# Reshaping a nanobody against a DmmA-like protein

The target was a Bacillaceae protein containing a dimethylamine monooxygenase subunit DmmA-like C-terminal domain: MNDIKNGPIFQPGKKHYVLCGDEEGLNTLNPIKQILTNEQMSFEEIHLILECSSEVDRKLEMQKIGTFLYVAAERKKLRKVLSMATKLGYSPEEAQYIIVGKEEKRIFCCRCHVISSVCGESIKRGILNCPACSLKLELSDHYSSIKDAYLGYVAEVK

The starting binder was a nanobody of 125 residues: QVQLVESGGGSVQAGGSLRLSCAASGYTLSFYNIGWFRQAPGKEREGVAALFTGLDTIYYADSVKGRFTVSLDNAKNTVYLQMNSLKPEDTALYYCAANNNNVIGAFFEDVYDYWGQGTQVTVSA

Structure prediction before any mutation:
């Protein structure tokens, strides 16, 4: 069963499309770009690395009614553009946002009390070895706001 | 397998308040984007509010802004929809929905992989 959606979902029936992203983000939007090109639909790209924040803001503000916005970027840049678009009046129905790049999670080890940043992909079914002391940890689904980290407990041996 | 169970629906007079709960199992809500949707009789299902945990962002439909609030309790794997100043037009079956990938489209149903069965909210004049 393929019950996981991978990458952006094409939203048909719009008059114009804006594809906005950093380098990896624009690569992630290539399937959308291919559809738009093949169907000869109107679109433009905004390169977050090549354009300053004020130019991005201006380009988003100048869009006409019937525009759909795709933004794909690493978390920090994506949050910034999402904030811009929201302030400019883009509704939740006028935009799709895609987080790209490796997700890092902060993990508190119950034994050594070290907080480590780990790649989310290296956590398998909630299990990882503590990078500092090598203890096999099972992550709690509890996020600690005090530690700004997920809590790691001793994993059961199986 | 993520399971979502809504609760907290009921009947209330206009101007009243209700708090809906969406309890999740099988995965933590801190890893999902969570949306609230509603469907009134004879109408299409529409988005109400969405929480994007990866971006620390909450969207609200214009019709509910200022009246509804979303919150998350990570310890209980539960998301809440606090509904204040309820109006008869808020009468609907309310659904909780979530996804477990990197795509965020607040009110696009196709983004959400998991759905609850719904809880009824009825607001009388």
């Amino acid at each position: 069963m393929n019950d996981i959606k991978n990458g952006p979902i094409f939203q048909p029936g719009k008059k114009h499309y804006v594809l906005c992203g950093d380098e990896e983000g624009l690569n992630t939007l290539n399937p959308i770009k291919q559809i738009l090109t093949n169907e000869q639909m109107s679109f433009e790209e905004i390169h977050l690395i090549l354009e300053c924040s004020s130019e991005v803001d201006r380009k988003l503000e100048m869009q006409k009614i019937g525009t759909f916005l795709y933004v794909a970027a690493e978390r920090k840049k994506l949050r910034k553009v999402l904030s811009m678009a929201t302030k400019l009046g883009y509704s939740p129905e006028e935009a799709q946002y895609i987080i790209v790049g490796k997700e890092e999670k902060r993990i508190f080890c119950c034994r050594c009390h070290v907080i480590s940043s780990v790649c989310g992909e290296s956590i398998k079914r909630g299990i990882l070895n503590c990078p500092a002391c090598s203890l096999k940890l099972e992550l709690s689904d509890h996020y600690s706001s005090i530690k700004d980290a997920y809590l790691g407990y001793v994993a059961e041996v199986k | 397998q993520v399971q979502l169970v809504e609760s907290g629906g009921g009947s209330v007079q206009a101007g009243g308040s209700l708090r809906l709960s969406c309890a999740a199992s099988g995965y933590t809500l801190s890893f999902y984007n969570i949306g609230w949707f509603r469907q009134a009789p004879g109408k299409e299902r529409e988005g109400v509010a969405a929480l994007f945990t990866g971006l620390d962002t909450i969207y609200y439909a214009d019709s509910v802004k200022g009246r509804f609030t979303v919150s998350l309790d990570n310890a209980k794997n539960t998301v809440y929809l606090q509904m204040n100043s309820l109006k008869p037009e808020d009468t609907a079956l309310y659904y909780c929905a979530a996804n477990n990938n990197n795509v965020i489209g607040a009110f696009f149903e196709d983004v959400y992989d998991y759905w609850g069965q719904g809880t009824q909210v009825t607001v009388s004049a």

Let's begin with the site. The target offered a strand from Ala95 to Ile99, with Phe68 nearby, a helix from Arg75 to Thr86, and an N-terminal loop including Lys5, Ile9 and Gln11. Of the nanobody's binding loops, CDR2 lay against the helix, CDR3 engaged the strand and the N-terminal loop, and CDR1 reached toward target Tyr150.

Every structure and effect here came from computation, and none was measured. Each candidate was made from the running best and compared with it.

## 1. Positions 31, 102, 110 and 112

The first candidate had histidine in place of binder Phe31, serine in place of Asn102, tyrosine in place of Asp110 and serine in place of Tyr112. On the target, Phe31 had touched Lys105 and Tyr150, Asn102 had met Ile99, and Asp110's backbone had hydrogen-bonded to Lys5.

Predicted binding was weaker, so the starting design stayed. No reliable pose emerged to explain why.

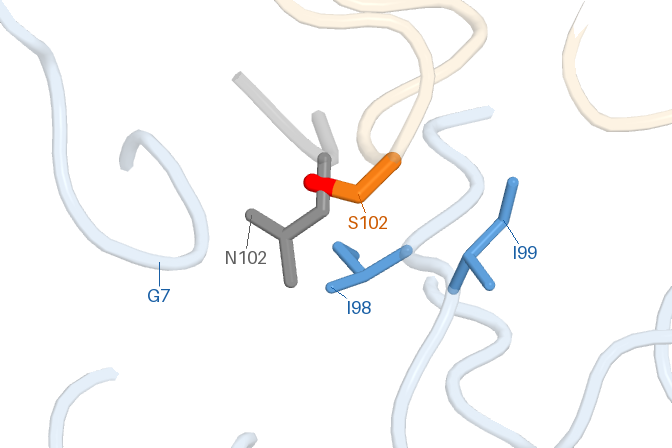
Serine in place of Asn102, overlaid on the earlier pose near target Ile98 and Ile99, with the old side chain gray, the new orange and the target blue. Each close-up shows one of several predicted models, with close polar atoms joined by dashes; the discussion ignores those that don't recur across predictions.

## 2. Positions 28, 104, 110 and 111

Next came serine in place of Thr28, valine in place of Ile104, glutamate in place of Asp110 and leucine in place of Val111. Their respective target partners had been Asp141, Tyr97 with Ile99, Lys5, and Ile9.

Predicted binding hardly moved, and nothing was kept. Val104 retained the backbone hydrogen bond to target Tyr97 but lost packing, while Glu110 and Leu111 met target Ile9, perhaps compensating.

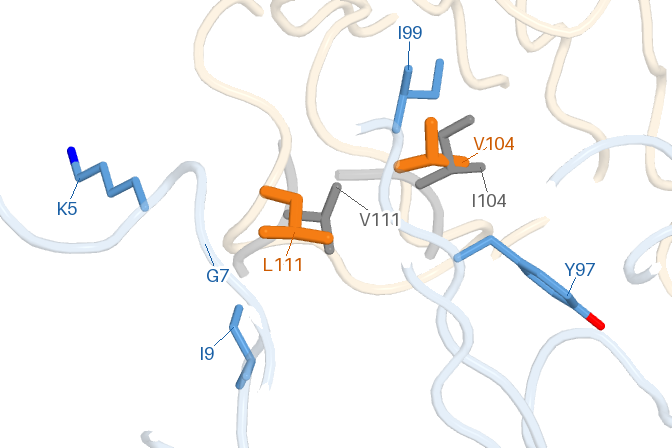
Valine in place of Ile104 and leucine in place of Val111, near target Ile9, Tyr97 and Ile99.

## 3. Positions 28 and 31

Serine went in place of both Thr28, which had touched target Asp141, and Phe31, which had rested against target Lys105 and Tyr150.

The pair was computed to be neutral and was set aside. Neither serine held a steady contact, suggesting that those CDR1 contacts contributed little.

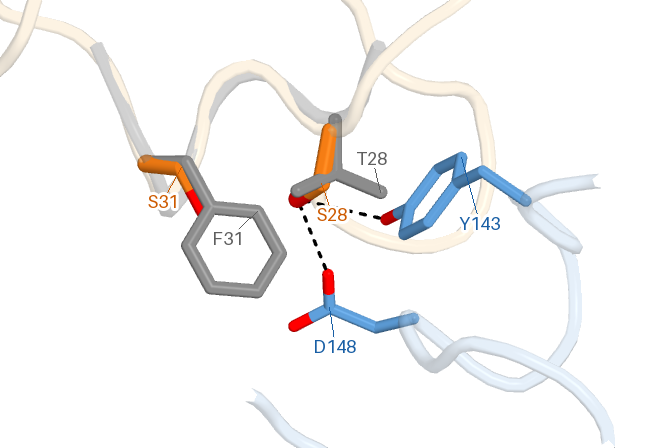
Serines in place of Thr28 and Phe31 near target Tyr143 and Asp148, with the old binder overlaid on the new pose.

## 4. Positions 54, 105, 108 and 113

This candidate had leucine in place of Gly54, methionine in place of Gly105, arginine in place of Phe108 and alanine in place of Asp113. Gly54's backbone had bonded to target Arg75, and Phe108 had touched target Gln11, Phe68 and Glu93. The others had made only glancing contact.

It was a better predicted binder and became the running best. In a shifted pose, Leu54 met target Ile99, Met105 target Phe68 and Gln96, Arg108 target Ile9, and Ala113 target Ile4. Hydrophobic side chains plausibly filled space the glycines had left empty, though no replacement was isolated.

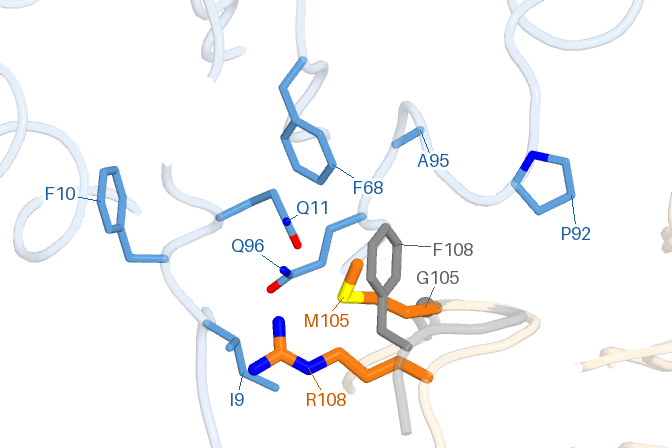
Arginine in place of Phe108 and methionine in place of Gly105, near target Ile9, Phe68 and Gln96.

## 5. Positions 28 and 103

Here we had serine in place of Thr28, now without a steady partner, and isoleucine in place of Val103, which had touched target Gly7 and Gln96.

Predicted binding stayed level, and neither was retained. Ile103 additionally reached target Ile9, but binder Asp110 lost a backbone hydrogen bond to target Lys5, possibly an even trade.

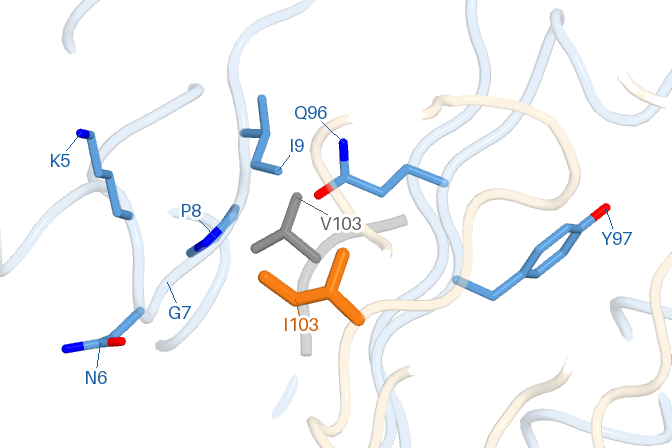
Isoleucine in place of Val103, near target Gly7, Ile9 and Gln96.

## 6. Positions 31, 55 and 102

Isoleucine went in place of Phe31, arginine in place of Leu55 and leucine in place of Asn102. Phe31 had grazed target Lys105, Leu55 had touched target Leu78 and Ile99, and Asn102 had hydrogen-bonded to target Ile99's backbone.

Predicted binding was far weaker, and the candidate was dropped. Its pose was uncertain, but leucine cannot make asparagine's side-chain hydrogen bond, and arginine may have suited the hydrophobic patch poorly.

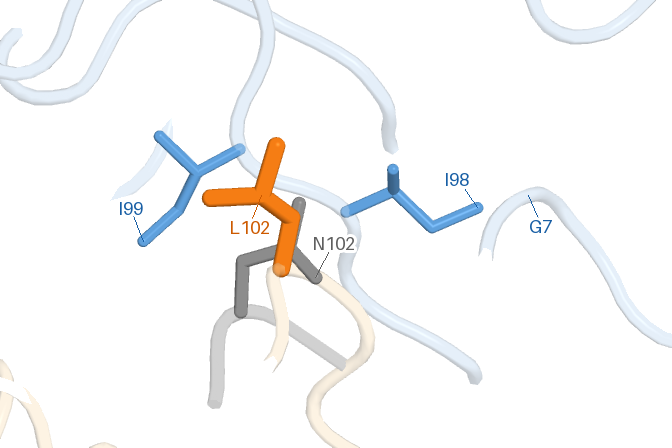
Leucine in place of Asn102, near target Gly7, Ile98 and Ile99.

## 7. Positions 54 and 57

Now consider phenylalanine in place of Leu54 and aspartate in place of Thr57. The old residues had leaned on target Ile99 and Leu82, respectively.

The pair was computed to be unfavorable and was discarded. With no dependable pose, we could only suspect crowding by the ring or the cost of a charge beside leucine.

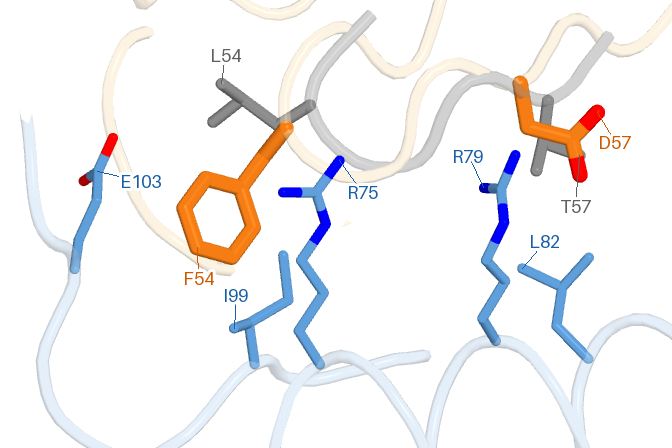
Phenylalanine in place of Leu54 and aspartate in place of Thr57, near target Leu82 and Ile99.

## 8. Positions 103 and 105

Tryptophan went in place of Val103 and asparagine in place of Met105. Both old residues had touched target Gln96, with valine also meeting target Gly7 and methionine target Phe68.

This poorer predicted binder was left behind. It could not be placed confidently, but tryptophan may have been too bulky, or asparagine too short and polar.

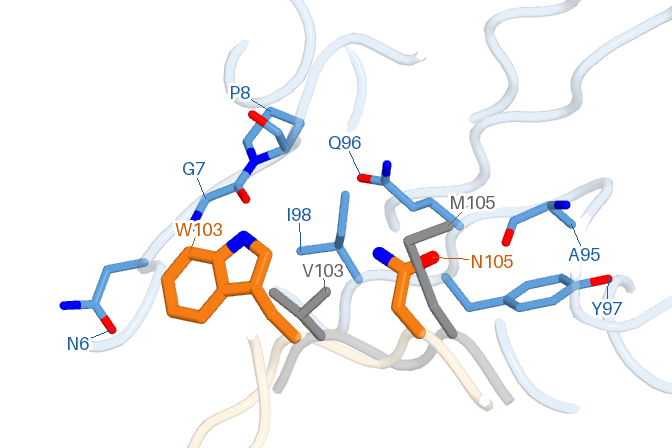
Tryptophan in place of Val103 and asparagine in place of Met105, near target Gly7 and Gln96.

## 9. Positions 32, 55 and 109

Next were isoleucine in place of Tyr32, serine in place of Leu55 and arginine in place of Glu109. Only Leu55 had made substantial contact, with target Leu78 and Ile99.

The replacements were predicted to stabilize the complex and were carried forward. The pose shifted, with Ile32 covering target Ile99 and Leu54 settling against target Arg75, Leu78 and Arg79. Small Ser55 may have made room for this, while Arg109 found no steady partner.

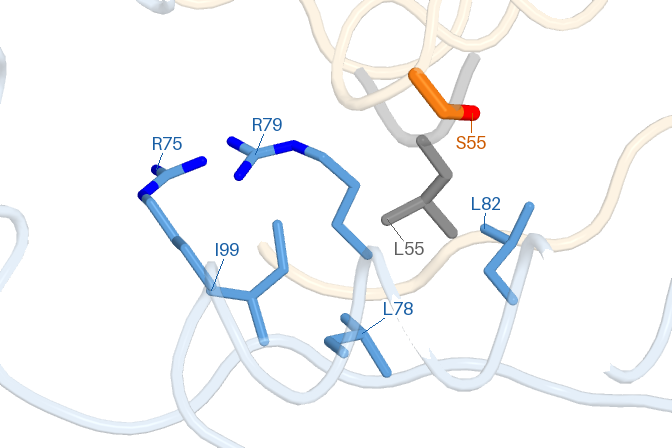
Serine in place of Leu55, near target Leu78, Arg79 and Leu82.

## 10. Positions 27, 59, 103 and 108

This candidate had phenylalanine in place of Tyr27, leucine in place of Tyr59, asparagine in place of Val103 and proline in place of Arg108. Tyr59 and Arg108 had hydrogen-bonded to target Thr86 and Gln11, respectively. Val103 had touched target Gly7 and Gln96, and Tyr27 had grazed target Arg125.

The set was computed to be strongly unfavorable and was rejected. No trustworthy pose emerged, though leucine and proline could not have supplied those side-chain hydrogen bonds.

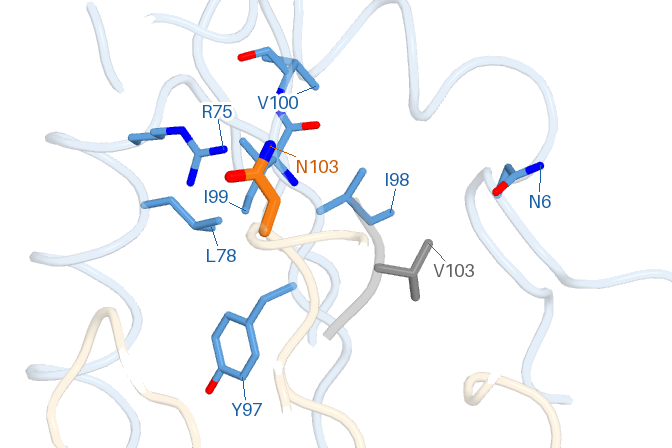
Asparagine in place of Val103, overlaid on the earlier pose near target Tyr97 and Ile99.

## 11. Positions 30 and 104

Methionine went in place of Ser30, which had brushed target Glu103 and Tyr150, and phenylalanine in place of Ile104, which had lain against target Tyr97 and Ile99.

Predicted binding was much the same, so the running best stood. Phe104 kept the backbone bond and packing with target Tyr97, which may explain the tolerance despite contacts lost elsewhere.

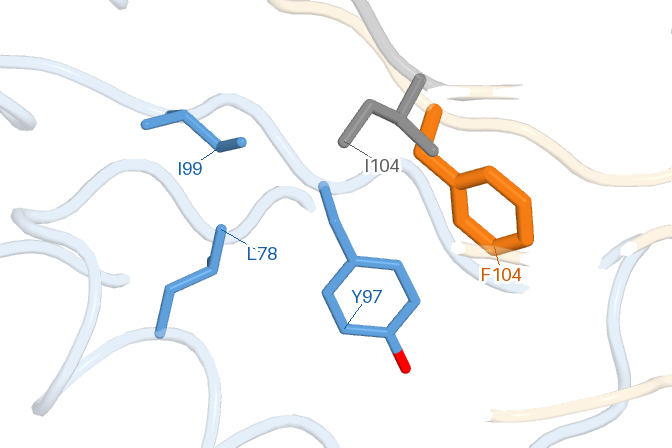
Phenylalanine in place of Ile104, near target Leu78, Tyr97 and Ile99.

## 12. Positions 105 and 111

Then came phenylalanine in place of Met105, which had touched target Phe68 and Gln96, and tyrosine in place of Val111, which had skimmed target Ile4 and Ile9.

They were predicted to destabilize the complex and were dropped. Tyr111 met target Lys5 and Ile9, but Phe105 missed target Phe68, and Arg108 lost its bond to target Gln11. Flexible methionine perhaps fitted better than a rigid ring.

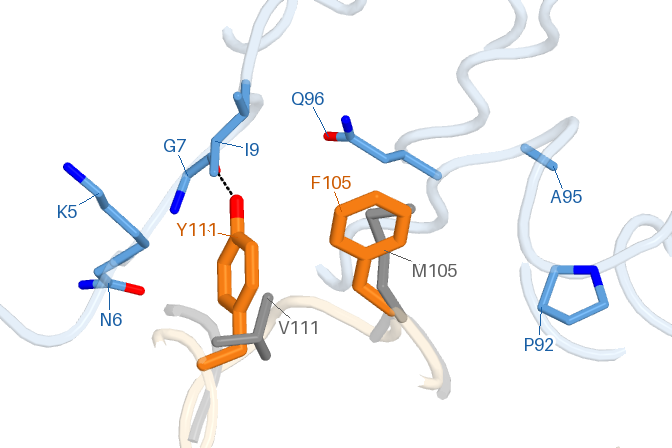
Phenylalanine in place of Met105 and tyrosine in place of Val111, near target Lys5, Ile9 and Gln96.

## 13. Positions 28 and 52

Serine went in place of Thr28 and tyrosine in place of Phe52. The old residues had only grazed target Asp141 and Leu82, respectively.

Predicted binding was stronger, and both were kept. Tyr52 rested against target Leu82 and Tyr97, while Ser28 had no steady contact. Since Ser28 had appeared in neutral candidates, tyrosine seemed the likelier contributor.

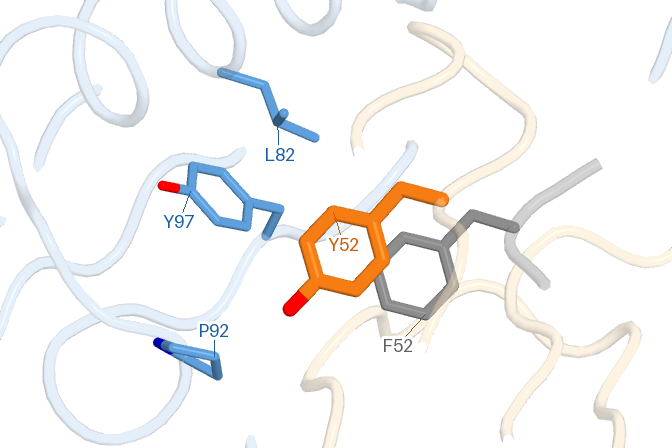
Tyrosine in place of Phe52, near target Leu82, Pro92 and Tyr97.

## 14. Positions 103 and 104

Here we had isoleucine in place of Val103, which had touched target Gly7 and Gln96, and valine in place of Ile104, which had touched target Tyr97 and Ile99.

The swap gave a poorer predicted binder and was not kept. Ile103 met target Lys5, Ile9 and Gln96, and Val104 retained its partners. Binder Tyr59 and Met105 lost some packing, but the contacts offered no clear explanation.

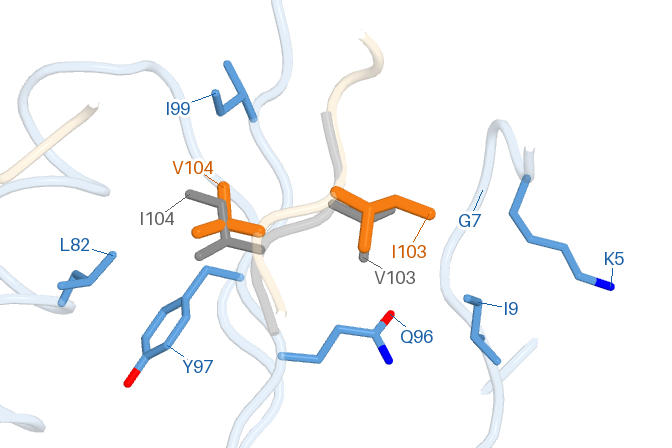
Isoleucine in place of Val103 and valine in place of Ile104, near target Gln96, Tyr97 and Ile99.

## 15. Positions 26, 57, 59 and 102

This candidate had asparagine in place of Gly26, lysine in place of Thr57, asparagine in place of Tyr59 and leucine in place of Asn102. Gly26 had lacked a steady partner, Thr57 and Tyr59 had engaged target Thr86, and Asn102 had bonded to target Ile99's backbone.

It was a far poorer predicted binder, and the running best stayed. As with every replacement of Asn102, the pose was unresolved, which implicated that side chain without isolating it.

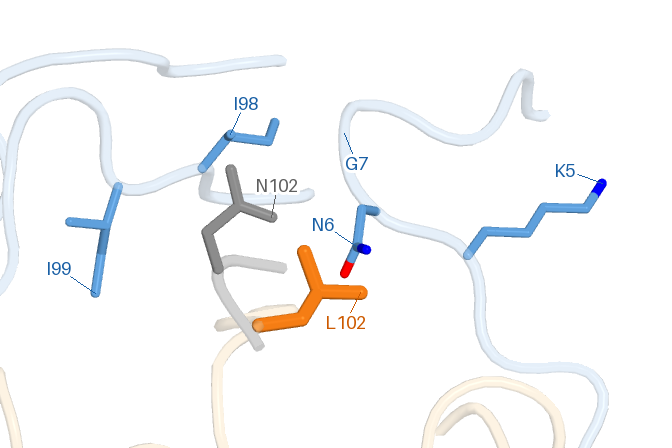
Leucine in place of Asn102, overlaid on the earlier pose near target Asn6 and Ile99.

## 16. Positions 55 and 104

Leucine returned in place of Ser55, which had brushed the target helix, alongside valine in place of Ile104, the partner of target Tyr97 and Ile99.

The pair was predicted to destabilize the complex greatly and was rejected. Leu55 reached target Leu78, Arg79 and Ile99, but the pose shifted, binder Ile32 and Val104 lost target Ile99, and Tyr52 lost its packing. Leucine, accommodated earlier, may now have competed with Ile32.

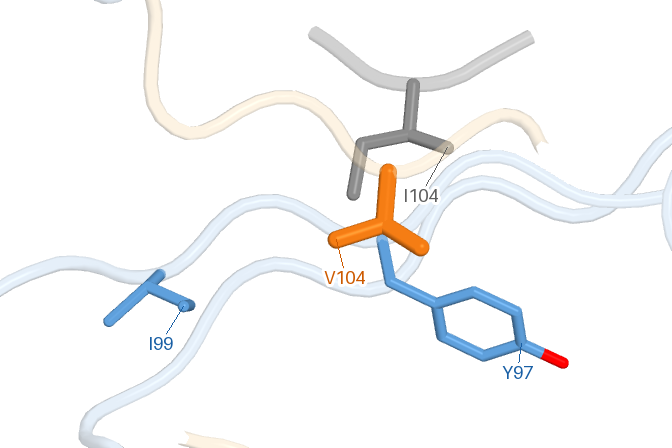
Valine in place of Ile104, near target Tyr97 and Ile99.

## 17. Positions 31 and 101

Serine went in place of Phe31, by now without steady contact, and arginine in place of Asn101, which had hydrogen-bonded to target Lys5's backbone.

Predicted binding weakened, so neither was kept. Arg101 preserved that bond, but the pose moved and Ile32 lost target Ile99, perhaps to accommodate the longer side chain.

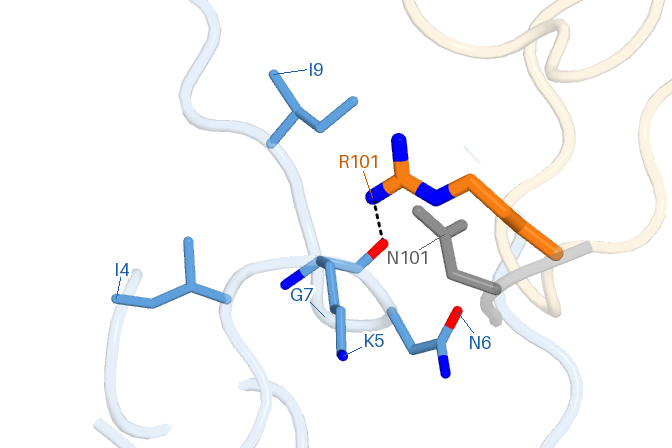
Arginine in place of Asn101, near target Ile4, Lys5 and Asn6.

## 18. Positions 29 and 52

Glutamate went in place of Leu29, which had no steady partner, and valine in place of Tyr52, which had rested against target Leu82 and Tyr97.

The pair was computed to be favorable and was kept. Yet Glu29 made no steady contact, and Val52 only grazed target Leu82. The contacts did not explain the gain, and tyrosine's packing was evidently dispensable.

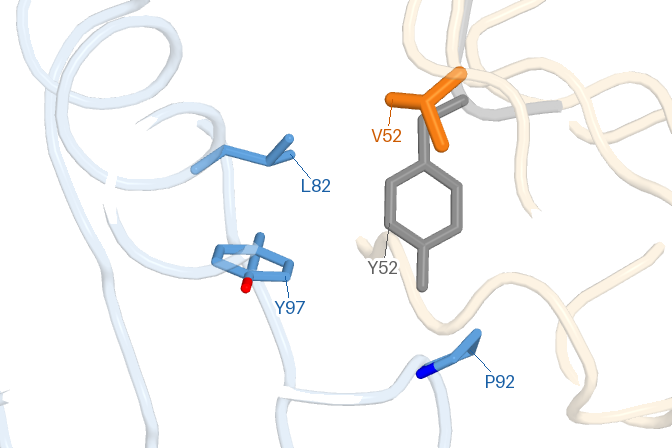
Valine in place of Tyr52, near target Leu82, Pro92 and Tyr97.

## The resulting design

Candidate 18 was the overall best, a far better predicted binder than the start. It carried forward Ser28, Glu29, Ile32, Val52, Leu54, Ser55, Met105, Arg108, Arg109 and Ala113.

Its sequence was: QVQLVESGGGSVQAGGSLRLSCAASGYSESFINIGWFRQAPGKEREGVAALVTLSDTIYYADSVKGRFTVSLDNAKNTVYLQMNSLKPEDTALYYCAANNNNVIMAFRRDVYAYWGQGTQVTVSA

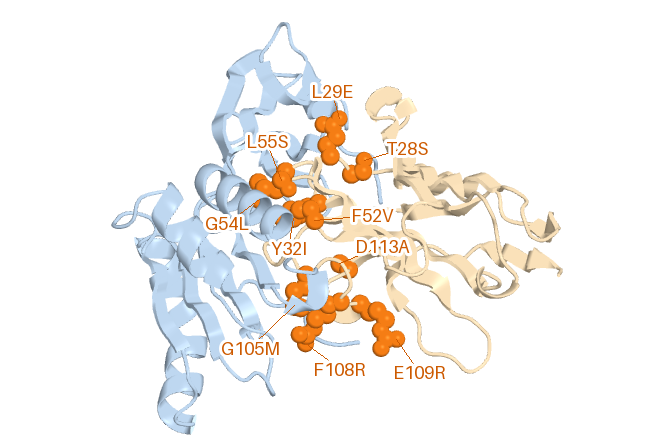
The whole final complex, with the target pale blue, the binder pale orange and side chains that differ from the start as orange spheres.

So what did this target want? Along its strand, the predictions favored backbone hydrogen bonds from binder positions 102 and 104, a hydrogen-bonding asparagine at 102, and hydrophobic side chains nearby: compact at 103, isoleucine at 32 and 104, and flexible methionine at 105. Binder Arg108 added a bond to target Gln11. Against the helix, they favored binder Leu54 beside a small Ser55, with uncharged Thr57 and with Tyr59 bonding to target Thr86.

Because replacements came in groups, the cautions remained inferences. The predictions favored avoiding the loss of Asn102 or Tyr59, charge at 57, bulk at 101 or 103, and a large residue at 55 once Ile32 covered target Ile99.